# Reading a nanobody interface on a STAS/SEC14 domain protein

The target is a STAS/SEC14 domain-containing protein from Catellatospora, possibly just one domain of it. Its site is mostly loops, with a few helix and strand residues, and mixes charged side chains with hydrophobic patches.

Target sequence: MSNSIYHDEYGTISHDGGVGLLELTWSPATDHISEADFKALMARFAQTAEQVPTKYVVVDARDLHHRPDADFDGWYDSNVTPCFDRAGVAKLAVLMRPAEAAEAEPSPEGPATFPTAYFDSMQSVRDWLRTG

Starting nanobody (VHH): QVQLVESGGGLVQAGGSLRLSCAASGFTSSSYVVAWFRRAPGKEREFVAAITSLHGATFYTDSVKGRFTISRDHAKNTVSLQMNSLRPEDTAVYYCAADNGLLPSRSADEYDYWGQGTRVTVSA

Folding the sequences together gives this model.
């Protein structure tokens, strides 16, 4: 059963302990989120993966409207990816608004040891998470 | 100020290949999405391909999958579109577009920065 474990105006972190699923759902309010608040929620999400049993990570970015005003890639690879690796994350899925350009094969991104894949529906995410 | 400059367009016979380049400058962040759009005569711009900044995930419209490859060189601030097995239907002006967001969109309206375009003509 999935439970909300953190919520603010910018997003919700939920956890399903039965399957080890940790999910971040961004809100439309991210149109006006500061870089500091954006990074704080991302950091909280990543740190939560080390605090609860986490095998699968889902980022629901369908309503994510933030535009970074600093070098986000470097920050992400230093502050987020290592937390998921230490937690033993096996798969990371990004749920995004529909695009005709289906994602490439799931593959590790940056320094990550786990594959990332991109989807336009939650059902496709669930289907991928069930595969071996 | 942000500038995008395309190059590499030209005339090619069907079945041939071209490599387009998009040189980006003036961004204050390395976290930006780059997409290619194309406009055939008398038609609206259509999404072709995109690459994310975060980890270089790639996205393609169905009609170009398996034939086109988008790639990014962060050190040179360039994005390339390798176009293989070209067809007359690929004839268009190709535009490089960019947005400081993290994920691509098929909607041209979501991109703040645009190049002037490079013409690709594929003859039968």
């Amino acid at each position: 059963m999935s439970n909300s474990i953190y919520h603010d105006e910018y997003g919700t972190i939920s956890h399903d302990g039965g399957v080890g699923l940790l999910e971040l759902t961004w809100s439309p309010a991210t149109d006006h989120i500061s870089e500091a608040d954006f990074k704080a929620l991302m950091a909280r999400f990543a740190q939560t993966a080390e605090q609860v049993p986490t095998k699968y990570v889902v980022v629901d970015a369908r309503d994510l409207h933030h535009r970074p005003d600093a070098d986000f890639d470097g920050w992400y690879d230093s502050n987020v990816t290592p937390c998921f690796d230490r937690a033993g994350v096996a798969k990371l899925a990004v749920l995004m608004r529909p695009a005709e350009a289906a994602e490439a094969e799931p593959s590790p991104e940056g320094p990550a040891t786990f594959p990332t894949a991109y989807f336009d529906s939650m059902q496709s995410v669930r289907d991928w998470l069930r595969t071996g | 100020q942000v500038q995008l400059v395309e190059s590499g367009g030209g005339l090619v016979q069907a079945g041939g290949s071209l490599r387009l380049s998009c040189a980006a400058s003036g961004f204050t962040s390395s976290s930006y999405v780059v997409a290619w759009f194309r406009r055939a005569p008398g038609k609206e711009r259509e999404f072709v391909a995109a690459i994310t900044s975060l980890h270089g995930a790639t996205f393609y419209t169905d009609s170009v999958k398996g034939r086109f490859t988008i790639s990014r060189d962060h050190a040179k601030n360039t994005v390339s579109l390798q176009m293989n097995s070209l067809r007359p239907e690929d004839t268009a002006v190709y535009y490089c577009a960019a947005d400081n967001g993290l994920l691509p969109s098929r909607s041209a309206d979501e991109y703040d920065y645009w190049g002037q375009g490079t013409r690709v003509t594929v003859s039968a």

Numbering is sequential along each chain, with no antibody scheme. The structures are predicted, and every shift in binding comes from a computational assessment of them, so nothing is measured. Each step ranks a variant against the template, meaning the best design so far.

## Around the target's Pro68 and Met96

Step 1 changes Ser53 to Arg in CDR2 and Leu102 to Met in CDR3. Ser53 only grazes target Asp73, while Leu102 rests against target Phe38, Pro68 and Phe72. With both changes in place, predicted binding is much stronger, and this becomes the template.

Arg53 forms a salt bridge with target Asp73 and hydrogen bonds to the backbone of target Pro68 and Asp69. Met102 trades target Phe38 for Leu64, and binder Ser31 gains a hydrogen bond to the backbone of target Ala70. Arginine's reach and charge plausibly help, though this step cannot separate the two changes.

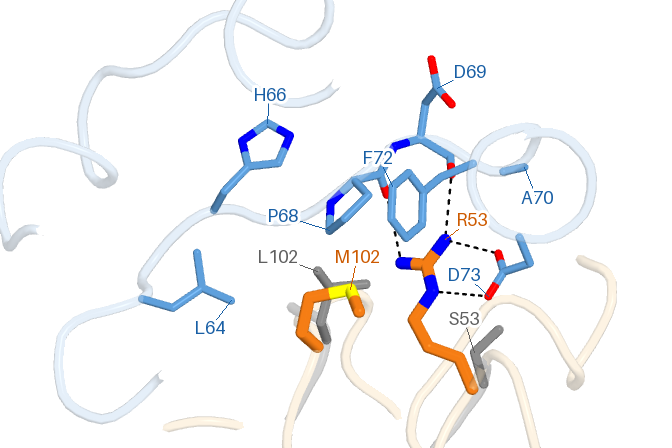
Ser53 to Arg and Leu102 to Met near target Leu64, Pro68, Phe72 and Asp73, with old side chains gray, new ones orange and target residues blue. Dashes in these pictures mark polar contacts in a single prediction; the text counts only contacts that most of the models share.

Step 2 changes Arg53 to Ser and, in CDR3, Leu103 to Pro. Arg53 holds target Asp73, and Leu103 covers target Met96 and Tyr118. Placed in the template, the pair shifts computed binding very unfavorably. No reliable pose emerges, so lost charge pairing and hydrophobic cover are only likely causes.

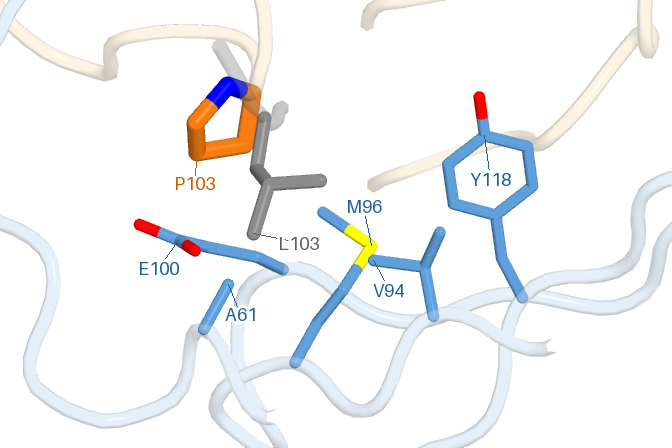
Leu103 to Pro near target Val94, Met96 and Tyr118.

## The target's Ala70 and acidic side chains

Step 3 changes Ser31 to Asn in CDR1 and Thr58 to Tyr in CDR2. Ser31 bonds to the backbone of target Ala70, while Thr58 skims target Glu103, Ala104 and Glu105. The variant is predicted to be less able to bind. Asn31 still meets Ala70 but lacks the hydrogen bond, Tyr58 adds little contact, and binder Phe59 leaves target Ala101. The missing bond may explain part of the drop.

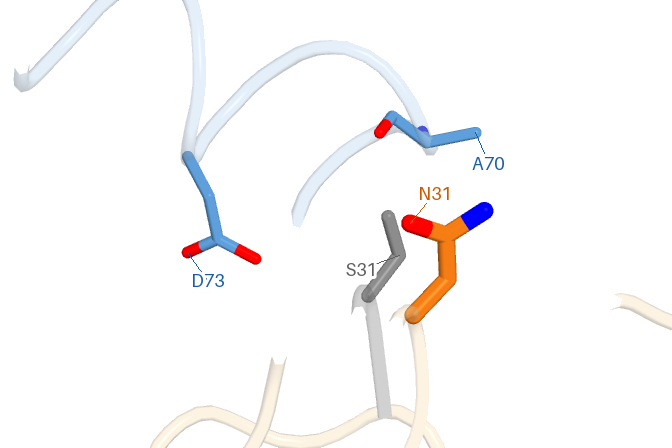
Ser31 to Asn beside target Ala70 and Asp73.

Step 4 changes His55 to Arg in CDR2 and Arg106 to Glu in CDR3. His55 hydrogen bonds to target Asp77, and Arg106 lies along target Ala99, Glu100 and Ala101. With these in place, modelled binding is much weaker. Arg55 gains a salt bridge to target Glu109 but lacks the Asp77 bond, and binder Ser31 loses target Ala70. Glu106 sits close to target Glu100, where the like charges probably repel.

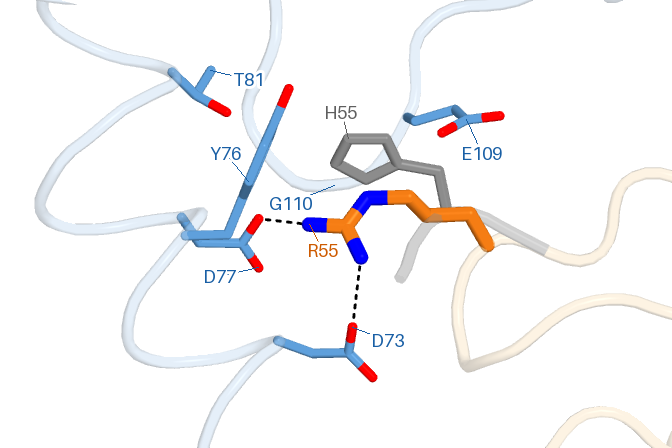
His55 to Arg near target Asp77 and Glu109.

Step 5 changes Ser31 to Tyr and, in CDR3, Asn100 to Gln. Ser31 bonds to target Ala70, and Asn100 leans on target Arg67. Together they shift predicted binding unfavorably. Tyr31 touches Ala70 without a hydrogen bond, Gln100 makes only glancing contact, and binder Phe59 again leaves target Ala101. The losses resemble step 3 and may share a cause.

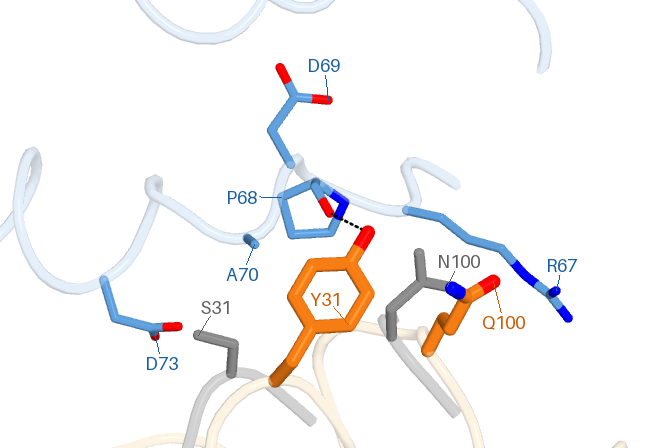
Ser31 to Tyr and Asn100 to Gln near target Arg67, Pro68 and Ala70.

## CDR3 against the target's Arg67 and Met96 loops

Step 6 changes His55 to Phe and, in CDR3, Asp99 to Asn. His55 bonds to target Asp77, and Asp99 forms a salt bridge with target Arg67. This variant is expected to be far less able to bind. Its placement is uncertain, but phenylalanine cannot supply that hydrogen bond and asparagine lacks the charge, so both may contribute.

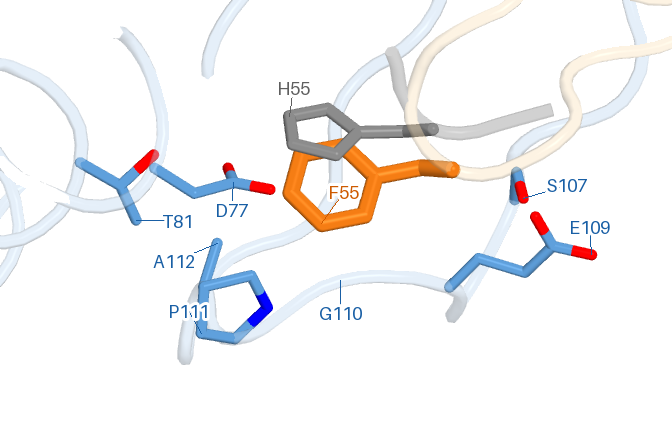
His55 to Phe, laid onto the template's pose, near target Asp77 and Glu109.

Step 7 changes Pro104 to Phe and Arg106 to Lys, both in CDR3. Pro104 sits on target Met96, and Arg106 follows the target loop from Ala99 to Ala101. With this pair, computed binding is much weaker. There is no dependable pose to inspect, though swapping rigid proline for a bulky aromatic could reshape CDR3.

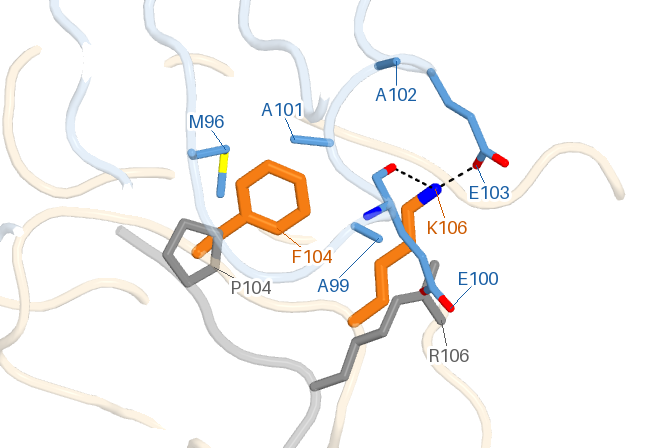
Pro104 to Phe and Arg106 to Lys near target Met96, Ala99 and Glu100.

Step 8 combines Asp99 to Gln with Pro104 to Phe, replacing partners of target Arg67 and Met96 respectively. In the template, they shift predicted binding sharply for the worse. The complex is again unresolved, and either the lost charge or an altered loop could be responsible.

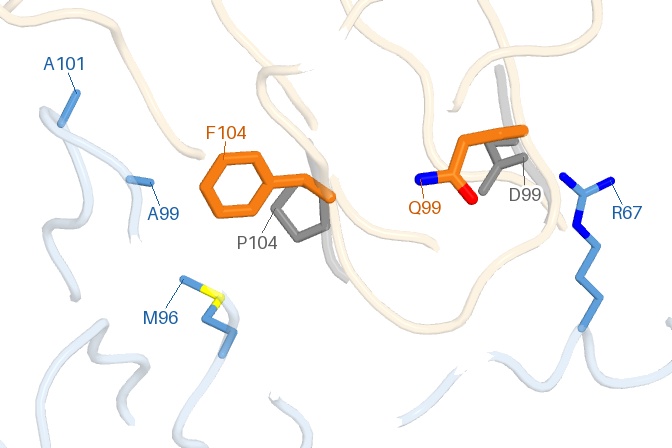
Asp99 to Gln and Pro104 to Phe near target Arg67 and Met96.

Step 9 changes Arg53 to Val and Asp99 to His. The old residues pair with target Asp73 and Arg67 respectively. The model leaves this binder far less able to bind. It gives no trustworthy pose, but removing both salt bridges is a reasonable explanation.

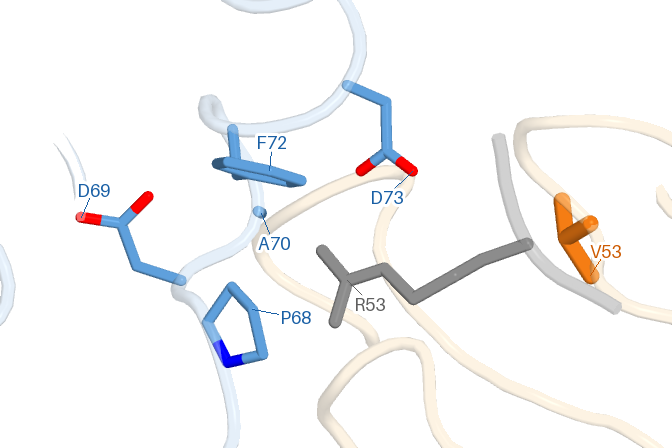
Arg53 to Val, laid onto the template's pose, near target Pro68, Asp69 and Asp73.

Step 10 changes Asn100 to Ser and Arg106 to Val. Asn100 contacts target Arg67, while Arg106 spans target Ala99 to Ala101 and shares a backbone hydrogen bond with target Glu100. With both in place, predicted binding is stronger, and this becomes the template.

Ser100 hardly reaches the target, and Val106 keeps only target Ala99. In the binder's framework, however, Tyr60 gains a backbone hydrogen bond with target Ala102, and Lys65 settles against the same residue. The smaller side chains may let the nanobody seat differently, outweighing contacts lost at binder Ser31 and Phe59.

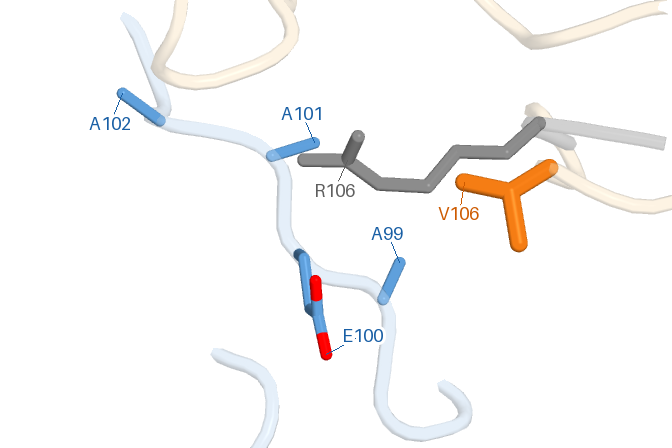
Arg106 to Val beside target Ala99, Glu100, Ala101 and Ala102.

## CDR2 against the target's Asp73 and Asp77

Step 11 changes His55 to Phe and Ser100 to Asn. His55 bonds to target Asp77 and the backbone of target Gly110, while Ser100 brushes target Arg67 and Pro68. The pair shifts modelled binding very unfavorably. Phe55 rests on target Tyr76 and Glu109 with neither bond. Since Asn100 gains a hydrogen bond to target Arg67, losing histidine's polar ring is the likelier cause.

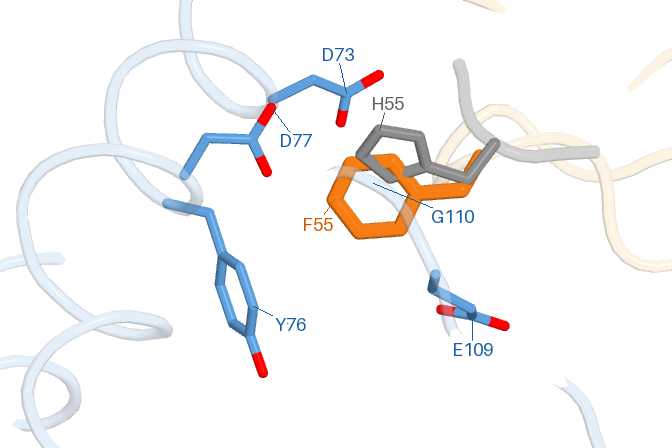
His55 to Phe near target Tyr76, Asp77 and Glu109.

Step 12 changes Arg53 to Ser and Thr58 to Ile. Arg53 engages target Pro68, Asp69 and Asp73, and Thr58 now shares a backbone hydrogen bond with target Ala104. The variant is predicted to be far less able to bind. Ser53 scarcely reaches Asp73 and Ile58 loses the backbone bond, so both may cost something.

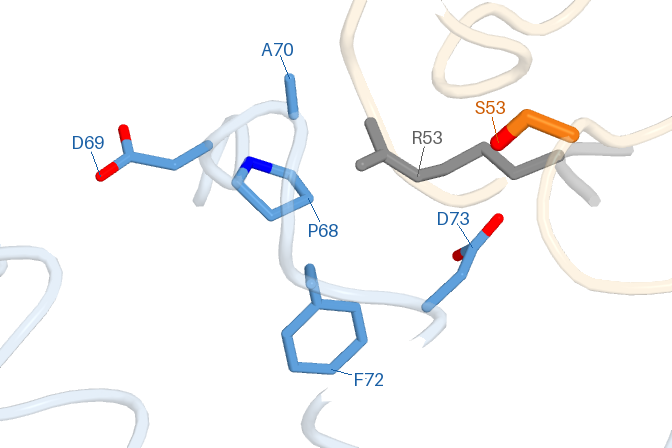
Arg53 to Ser near target Pro68, Asp69 and Asp73.

Step 13 pairs Tyr32 to Phe in CDR1 with Arg53 to Ser. Tyr32 has no consistent target contact, whereas Arg53 bridges to target Asp73. With these in place, computed binding is much weaker. Phe32 also stays off the target, Ser53 lacks the bridge, and binder His55 loses some contact. The mild change at position 32 makes this the clearest hint that Arg53 matters.

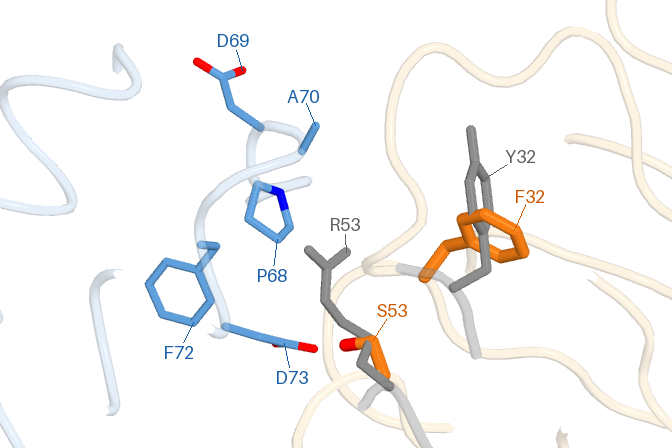
Arg53 to Ser and Tyr32 to Phe, with target Pro68, Asp69 and Asp73.

## The hydrophobic patches and their polar borders

Step 14 changes Phe59 to Leu in CDR2 and Met102 to Asp. Phe59 covers target Met96, Glu103 and Tyr118, while Met102 nestles against target Leu64, Pro68 and Phe72. Together they shift predicted binding steeply for the worse. No pose is convincing, but burying a carboxylate among nonpolar residues should be costly, and leucine offers less surface than phenylalanine.

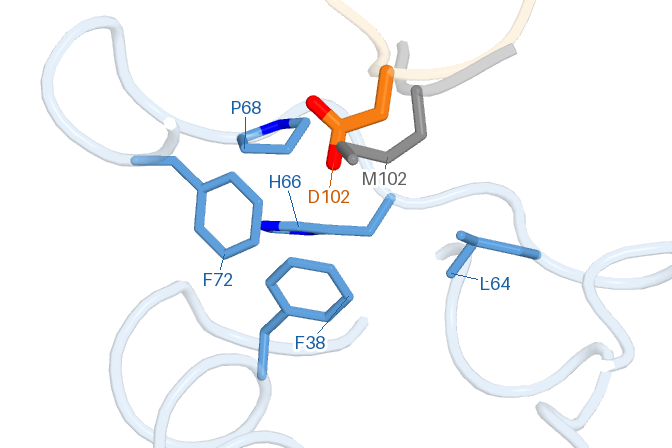
Met102 to Asp, laid onto the template's pose, near target Phe38, Leu64, Pro68 and Phe72.

Step 15 changes Arg53 to Tyr and Ser100 to Leu. Arg53 pairs with target Asp73, and Ser100 sits at the fringe of target Arg67 and Pro68. This binder is expected to be far less able to bind. Its pose is uncertain, but tyrosine probably cannot replace arginine's charge, and leucine may crowd the loop.

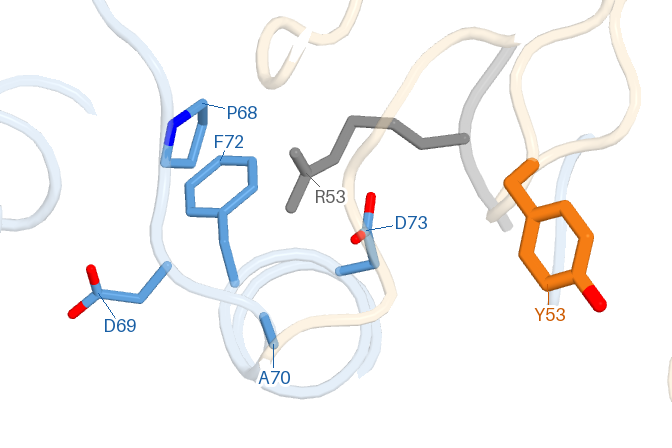
Arg53 to Tyr, laid onto the template's pose, near target Pro68 and Asp73.

Step 16 changes Met102 to Leu and Asp112 to Glu, both in CDR3. Met102 touches target Leu64, Pro68 and Phe72, and Asp112 forms a salt bridge with target Arg67. With both in place, predicted binding is stronger, and this becomes the template.

Leu102 regains target Phe38 in place of Leu64. Glu112 keeps the bridge and also lies against Arg67, and binder Arg53 recovers its bond to the backbone of target Pro68. Glutamate's extra reach, leucine's branched shape or both may improve the fit.

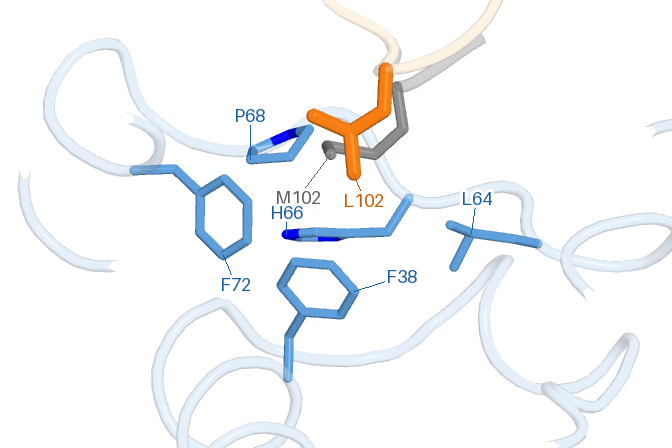
Met102 to Leu among target Phe38, Leu64, Pro68 and Phe72.

Step 17 changes His55 to Tyr and Leu103 to Ser. His55 bonds to target Asp77, and Leu103 covers target Val94, Met96 and Tyr118. Placed in the template, they shift computed binding very unfavorably. Tyr55 meets Asp77 without a hydrogen bond, and Ser103 retains only Met96, suggesting losses of both polar and hydrophobic fit.

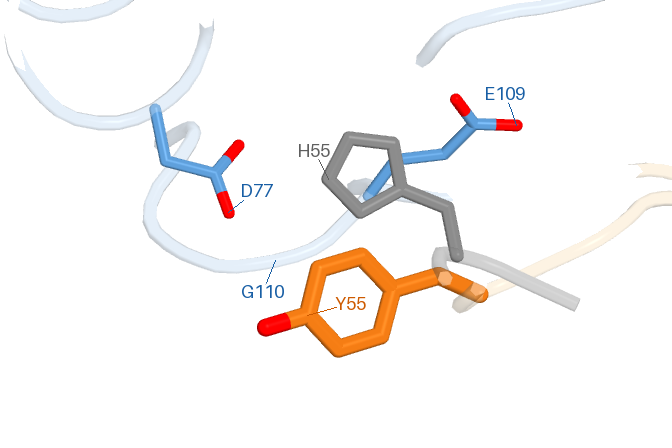
His55 to Tyr near target Asp77, Glu109 and Gly110.

## The interface as a whole

The step 16 design ranks highest, with predicted binding far stronger than the start. It carries Ser53 to Arg, Asn100 to Ser, Arg106 to Val and Asp112 to Glu, with position 102 back at leucine.

Final sequence: QVQLVESGGGLVQAGGSLRLSCAASGFTSSSYVVAWFRRAPGKEREFVAAITRLHGATFYTDSVKGRFTISRDHAKNTVSLQMNSLRPEDTAVYYCAADSGLLPSVSADEYEYWGQGTRVTVSA

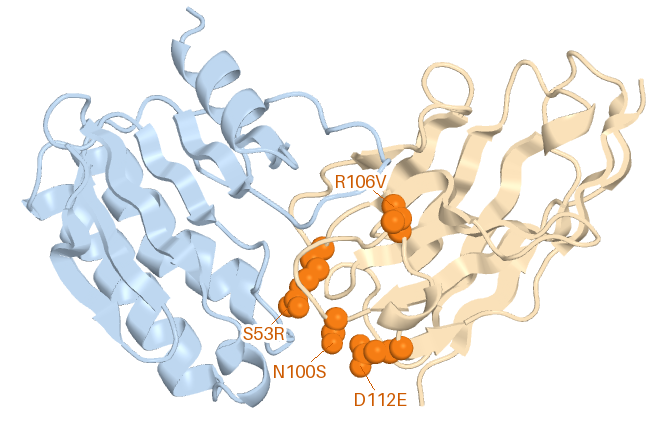
The final complex, with the target pale blue, the binder pale orange and side chains that differ from the start as orange spheres.

Every step pairs changes, so preferences at single positions remain inferences. On the polar side, the predictions favor a long, positive Arg53 facing target Asp73 and the nearby backbone, and His55 hydrogen bonding to target Asp77. They also favor acidic side chains at binder positions 99 and 112 around target Arg67.

On the hydrophobic side, they favor Leu102 against target Phe38, Pro68 and Phe72, with binder Phe59, Leu103 and Pro104 sharing the patch formed by target Val94, Met96 and Tyr118. At the binder's edges, the small, neutral Ser31, Ser100 and Val106 fare well.

The predictions argue against neutralizing binder positions 53 or 99, replacing His55 with arginine or a larger aromatic, putting polar residues at 102 or 103, altering CDR3's proline pattern, or placing an acid beside target Glu100.